The surface this nanobody covered on its target, a bacterial DUF892 family protein, was a patch of helices rich in methionine, leucine and isoleucine, bordered by more polar loops. All the structures and binding effects described here came from computation, not from measurement.

Target sequence: MELQDHLHATLKGMMEAINTGATESLVAQIKKIDEIGEALGTEAPPMLRHYLEKRSYAKALDFLEGRDETAAPNC

Starting nanobody: QLQLVESGGGLVQAGGSMRLSCAASGSISGYLMGWHRQAPGKQRELVAAIFFDVIRYDDSVKGRFTISRDNTKNTVYLQMNSLKVEDTAVYYCARQASTPTGPDYWGQGTQVTVSS

Structure prediction before any mutation:
Amino acid sequence: MELQDHLHATLKGMMEAINTGATESLVAQIKKIDEIGEALGTEAPPMLRHYLEKRSYAKALDFLEGRDETAAPNC
Amino acid sequence: QLQLVESGGGLVQAGGSMRLSCAASGSISGYLMGWHRQAPGKQRELVAAIFFDVIRYDDSVKGRFTISRDNTKNTVYLQMNSLKVEDTAVYYCARQASTPTGPDYWGQGTQVTVSS
């Protein structure tokens, strides 16, 4: 639960960095997302875990914000 | 050494559509890829960028342009709809390293001319 909130904040930070062109933090953000995903492990919802494993960061953010319309059509 | 080759530019009437392609000679997976443009007498500006499935657009093109990528073909696309005369520019494909120094590879550019 706290890990999912931290993941959410990190993904939003990545979107903001790309949106503003302040991209120097992208490497650190990817590393942080990977660390959180590993810590969540099998306790993460299966679709969220799948998105992180595939590096589908926009889909992961949509999932966390309740916008994911379908489960894994191309998983 | 990575090479980026743009194609698809040309002349189009205002309100029209055009699709640009950027073929890379090597892997673009995991890199921030972008389309930039430079109009006559202006500085080169970012139009759209894509990083994995995360996408950014400049406000002037939001809702009209769509960036996409096909990592299996090492190709980035820019679909441009509802074109305006002010979209006239040379469009460049670029790859940015994961560093603050900006793009490390640029294509040769492709001219897009929008006539009224």

Residues are numbered sequentially along each chain, not by an antibody scheme. In the starting model, the binder's CDR2 loop made most of the contacts, through F51, F52, D53, V54 and R56, while L32 in CDR1 and Q96 in CDR3 met target T23. Each round added mutations to the working design, meaning the best one so far.

Round 1 put D53Y/V54F/T99Q on the binder, and predicted affinity dropped far below that of the start. Binder D53 had hydrogen-bonded to the backbone of target Y57, A58 and K59, V54 had rested against target M15, I18 and A58, and T99 had only grazed target T23. The variant could not be placed reliably, but two aromatic rings may have been too bulky here, and tyrosine would hardly reproduce the aspartate's bonds.

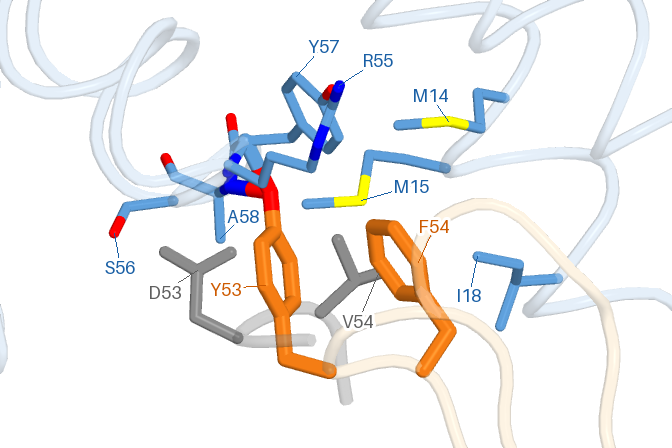
D53Y/V54F beside target M15, I18, Y57 and A58, with old side chains in gray, new ones in orange and target residues in blue. These views use one predicted model apiece and draw its polar contacts as dashes; the text goes by what most predictions agree on, which may be fewer bonds.

In round 2, D53K/S98K seemed to diminish predicted affinity sharply, leaving no dependable model of the complex. Binder S98, in CDR3, had made no steady contact, so suspicion fell mainly on D53K. Aspartate can accept hydrogen bonds from backbone NH groups, which the longer, positively charged lysine cannot do.

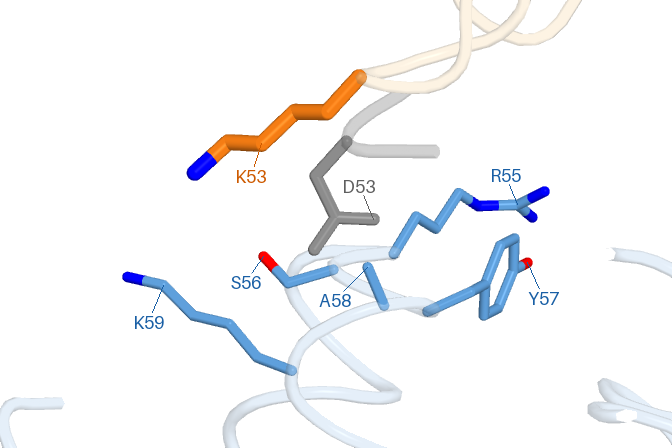
D53K beside the target stretch from R55 to K59.

The verdict on L32S/F52W in round 3 was greatly reduced binding in the prediction. Binder L32 had leaned on target T23, and F52 had sat against target I30, R55 and Y57. The new contacts were uncertain. Serine may have offered too little nonpolar surface, or tryptophan may have been too large for the phenylalanine's place.

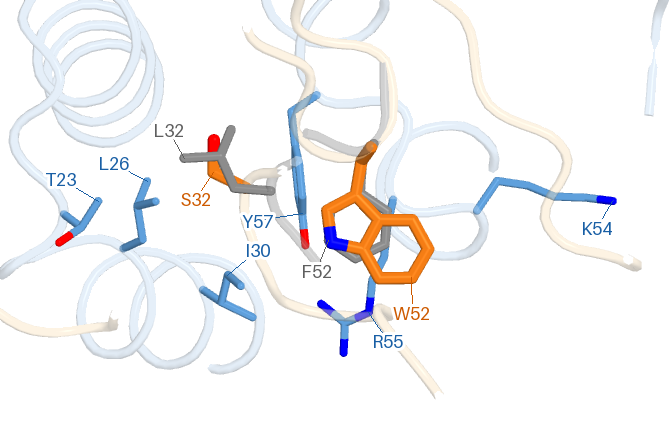
L32S/F52W with target T23, I30, R55 and Y57.

Round 4 modified the binder through F51N/F52Y/R56Y, and its computed affinity fell steeply. Binder F51 had nestled among target M14, I18, L26 and I30, a greasy setting ill suited to a polar asparagine. Binder R56 had lain against target N19 and hydrogen-bonded to its backbone. Losing either interaction could explain why the variant found no convincing fit.

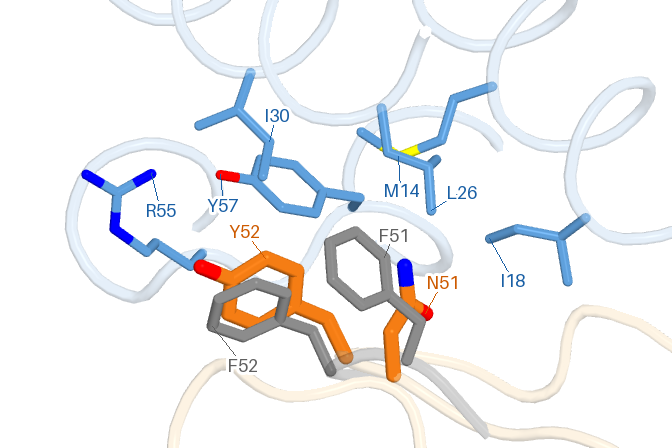
F51N/F52Y laid onto the earlier design's pose, with target M14, I18, L26, I30 and Y57.

In round 5, the L32F/F52Y/P100G variant's predicted affinity was lower than the working design's. The mutations enlarged the side chain facing target T23, added a hydroxyl to the ring beside target I30, R55 and Y57, and removed a CDR3 proline that had brushed target E24. Without a trustworthy structure, the contacts could not say which mattered.

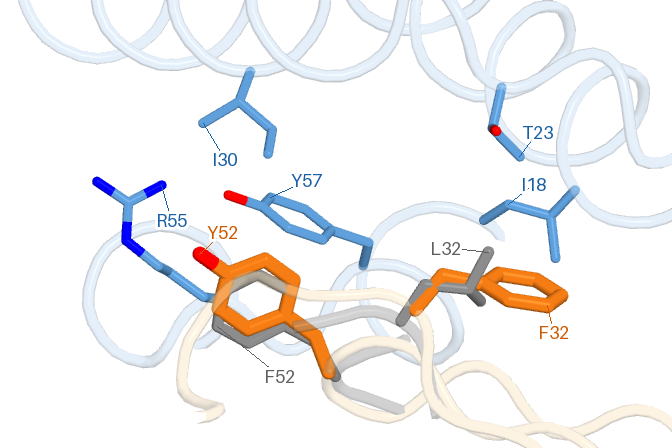
L32F/F52Y near target T23, I30, R55 and Y57.

In round 6, I55T/Q96E/P100G raised predicted binding, and all three mutations entered the working design. Binder T55 lightly touched target N19, where isoleucine had made no steady contact. E96 gave up the glutamine's hydrogen bond to target T23, and G100 skimmed target T23 and E24. Such faint contacts did not explain the gain. One possibility is that trading rigid proline for flexible glycine let CDR3 settle more comfortably.

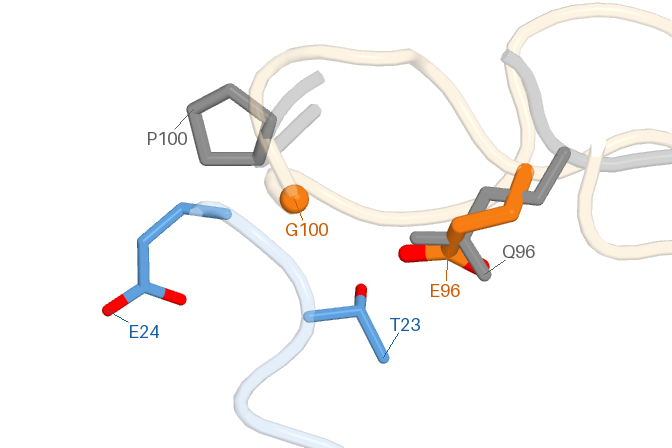
Q96E/P100G beside target T23 and E24.

Round 7 put E96Q/S98V/G100P on the binder, and modelled affinity decreased relative to the new working design. Binder residue 98 went from grazing target T23 and E24 to resting against target V27, while Q96 hardly touched T23 and P100 hardly touched E24. The new hydrophobic contact evidently was not enough. Since T55 was still present, the result suggested that E96, G100 or both had been helping.

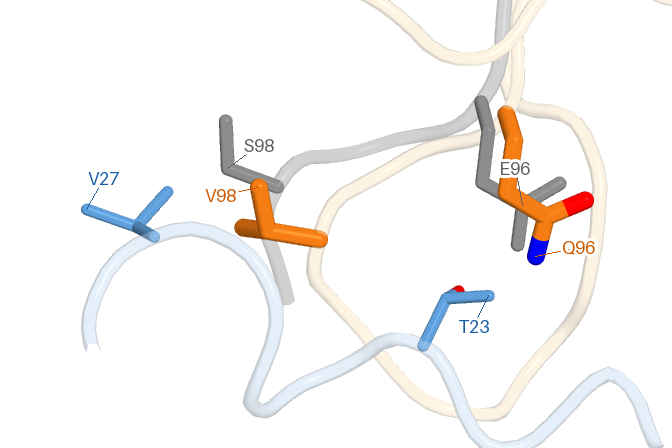
E96Q/S98V with target T23 and V27.

F52Y/S98V/G100P, in round 8, appeared to diminish predicted affinity. Binder Y52 kept the phenylalanine's partners, target I30, R55 and Y57. This time V98 only brushed target E24, and P100 lost the glycine's light contacts altogether. With the ring still in place, CDR3 looked the likelier source of the loss.

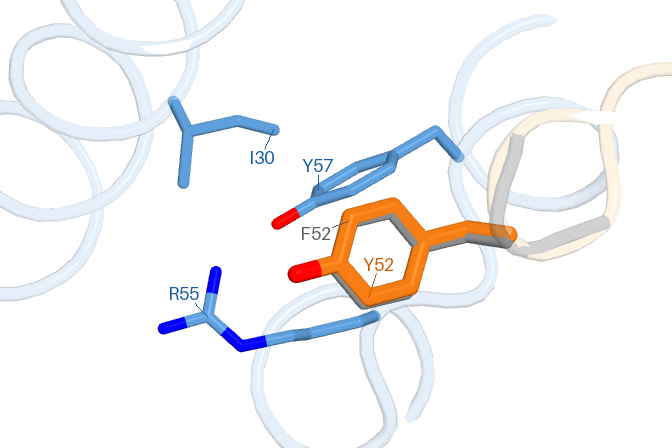
F52Y among target I30, R55 and Y57.

The computed verdict on round 9, F52W/D53Q/S98K, was much weaker binding, with no credible placement on the target. Glutamine is polar, but it is longer than aspartate and uncharged, so it may have missed the backbone of target Y57, A58 and K59. The tryptophan next door may also have crowded target I30 and Y57, and the lysine's share could not be separated.

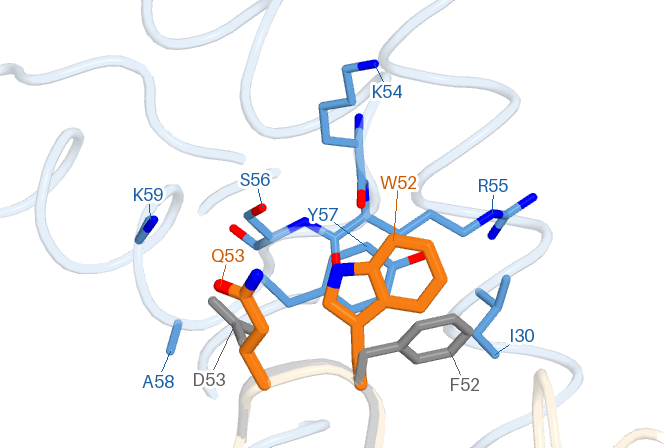
F52W/D53Q laid onto the earlier design's pose, with target I30 and K54 through K59.

Round 10 changed the binder through F52Y/S98V, and its predicted affinity held about steady, so the working design stayed as it was. Binder Y52 lay against target I30, R55 and Y57 as phenylalanine had, and V98 skimmed target T23 and E24 as serine had. This variant differed from that of round 8 only in keeping G100, which pointed to the proline as the cause of that earlier loss.

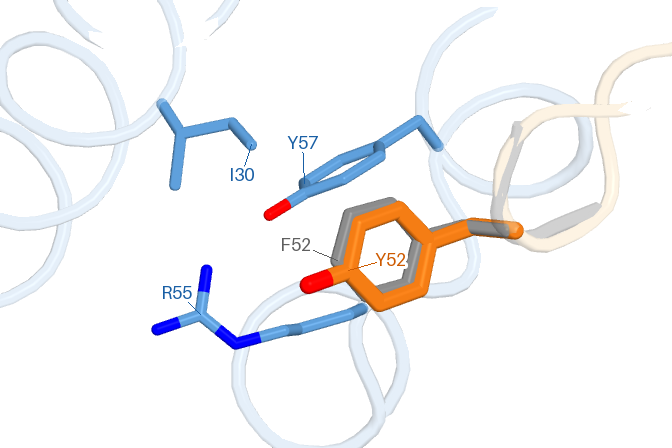
F52Y next to target I30, R55 and Y57.

In round 11, the F52Y/G100P variant's computed affinity was lower than that of the working design. Binder Y52 held on to target R55 and Y57 but lost I30, and P100 made no lasting contact. Every return to proline had now cost something, consistent with a CDR3 backbone that benefited from glycine's freedom.

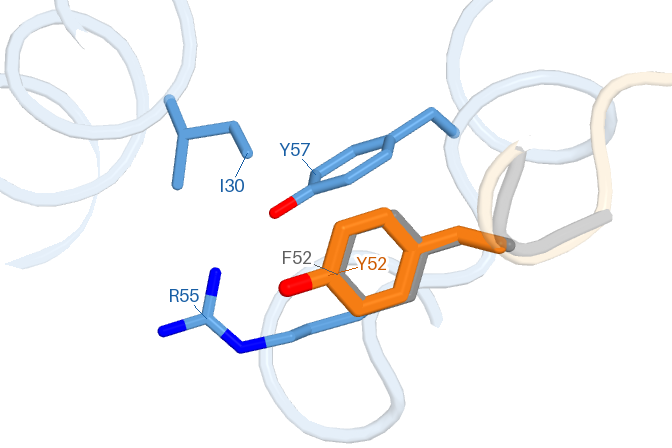
F52Y shown with target I30, R55 and Y57.

In round 12, R56S/G100H lowered predicted binding by a wide margin. In the working design, binder R56 lay along target I18 and N19 and hydrogen-bonded to the backbone of I18. Serine was probably too short to do either job. Histidine also took away the glycine's flexibility, and with the binder's position unresolved, neither mutation could be blamed alone.

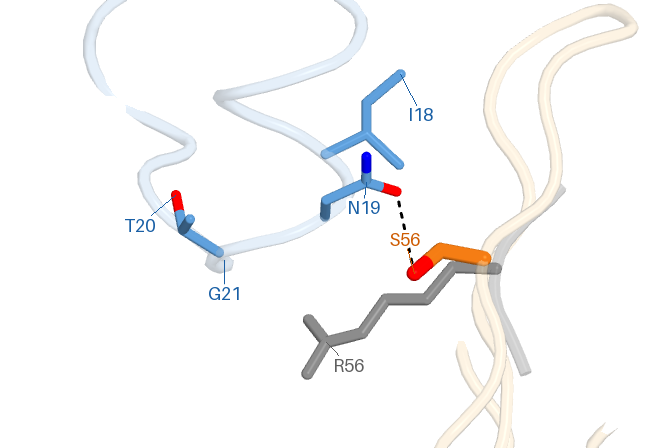
R56S beside target I18, N19, T20 and G21.

Round 13 put V54M/S98R on the binder, and predicted affinity increased, so both mutations joined the working design. Binder M54 kept the valine's contacts with target M15, I18 and A58 and also reached L11, M14 and Y57. Methionine is long, unbranched and flexible, which plausibly let it follow this hydrophobic surface further. In CDR3, R98 settled against target V27, perhaps through the nonpolar stem of its side chain, where serine had merely grazed target T23 and E24. Either mutation, or both, could have supplied the gain.

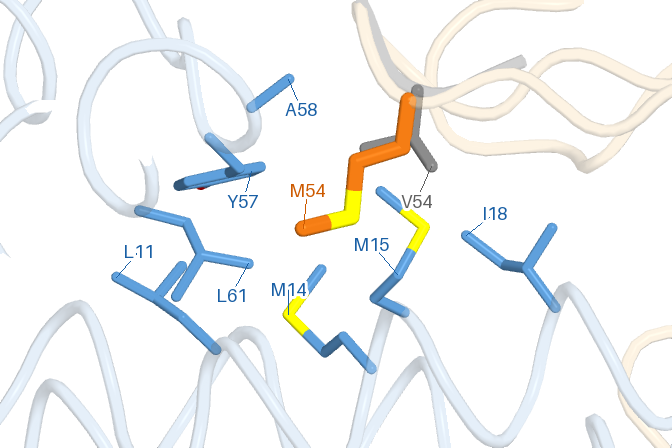
V54M among target L11, M14, M15, I18, Y57 and A58.

In round 14, F52R/D53Q/R56Y seemed to weaken modelled affinity severely. No reliable complex emerged, but three CDR2 interactions were at stake: the ring against target I30, R55 and Y57, the aspartate's backbone hydrogen bonds, and the arginine's bond to target I18. The new arginine may also have been repelled by target R55.

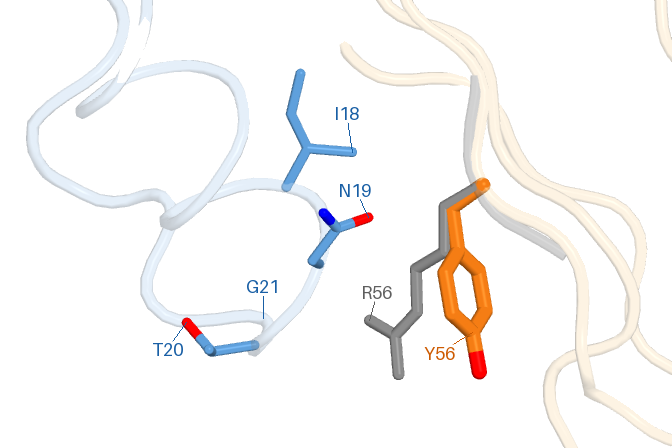
R56Y laid onto the earlier design's pose, beside target I18 through G21.

The verdict on F52E/D53Q/R56Q in round 15 was far poorer predicted binding, and the binder's placement was again uncertain. Glutamate might in principle pair with target R55, but it offers no ring to cover target I30 and Y57. The two glutamines could still form hydrogen bonds, though probably not with the reach and geometry of the charged residues they replaced.

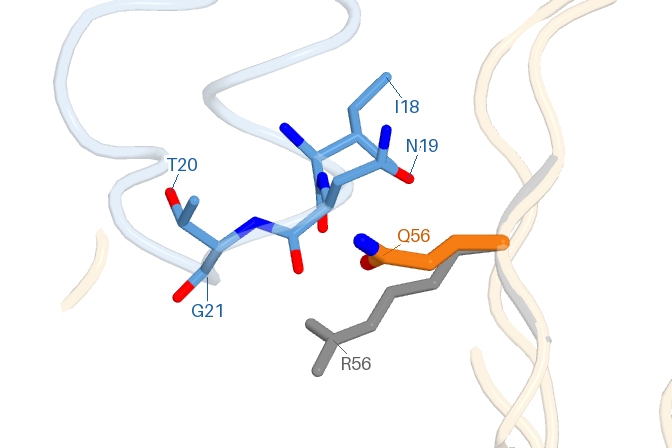
R56Q laid onto the earlier design's pose, with target I18, N19, T20 and G21.

Round 16 modified the binder through F52Y/M54V/R98T, and its expected affinity fell. Binder Y52 kept the ring's usual partners, but V54 retreated to target M15, I18 and A58, giving up L11, M14 and Y57. T98 only brushed target T23, E24 and V27. Since tyrosine had been tolerated in round 10, the shorter side chains at 54 and 98 were the likelier cause.

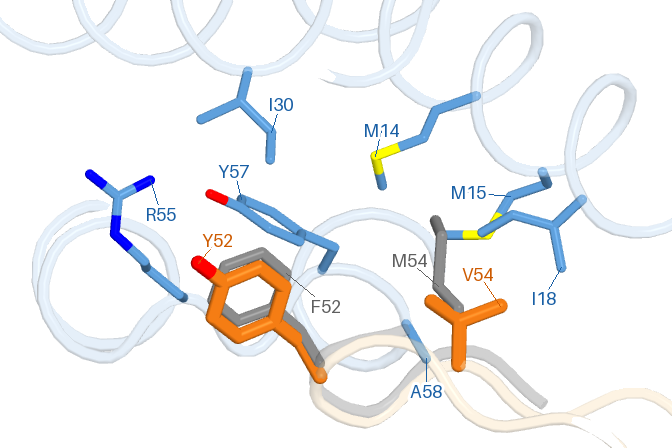
F52Y/M54V with target M14, M15, I18, I30, Y57 and A58.

The best design overall was the one from round 13. It carried V54M/I55T/Q96E/S98R/P100G, had a confidently modelled interface, and was predicted to bind far better than the start.

Final nanobody: QLQLVESGGGLVQAGGSMRLSCAASGSISGYLMGWHRQAPGKQRELVAAIFFDMTRYDDSVKGRFTISRDNTKNTVYLQMNSLKVEDTAVYYCAREARTGTGPDYWGQGTQVTVSS

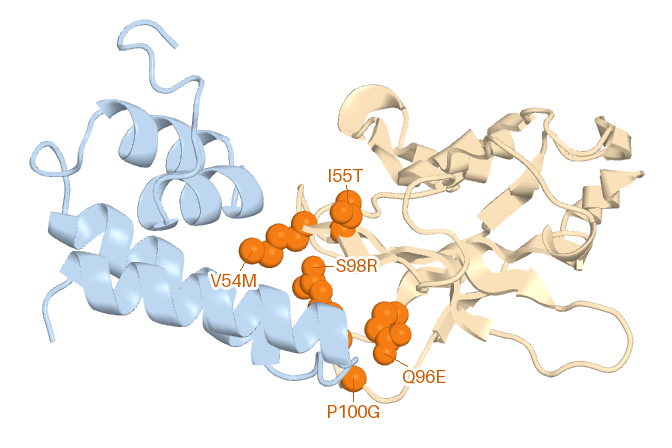
The whole final complex, with the target in pale blue, the binder in pale orange and side chains that differ from the start as orange spheres.

Against this target, the predictions favored an interface carried by CDR2, with hydrophobic side chains covering the helices. That meant phenylalanine at binder position 51 against target M14, I18, L26 and I30, and phenylalanine at 52 against target I30, R55 and Y57, with tyrosine tolerated in at least one setting. At 54 they favored a long, flexible methionine reaching toward target L11 and M14. Two charged binder residues held the target's backbone, D53 at Y57 through K59 and R56 at I18. Around that core, binder L32 covered target T23, R98 met target V27, and glycine was preferred at 100. Binder T55 and E96 came along with an improvement, but their own value was never isolated.

The predictions argued against proline at binder position 100. They also went strongly against every variant that replaced L32 with serine, replaced F51, D53 or R56, or put tryptophan or a charge at 52, although those mutations always came in company. The favored binder kept its aromatic rings and backbone hydrogen bonds, and extended its nonpolar contact with long, flexible side chains.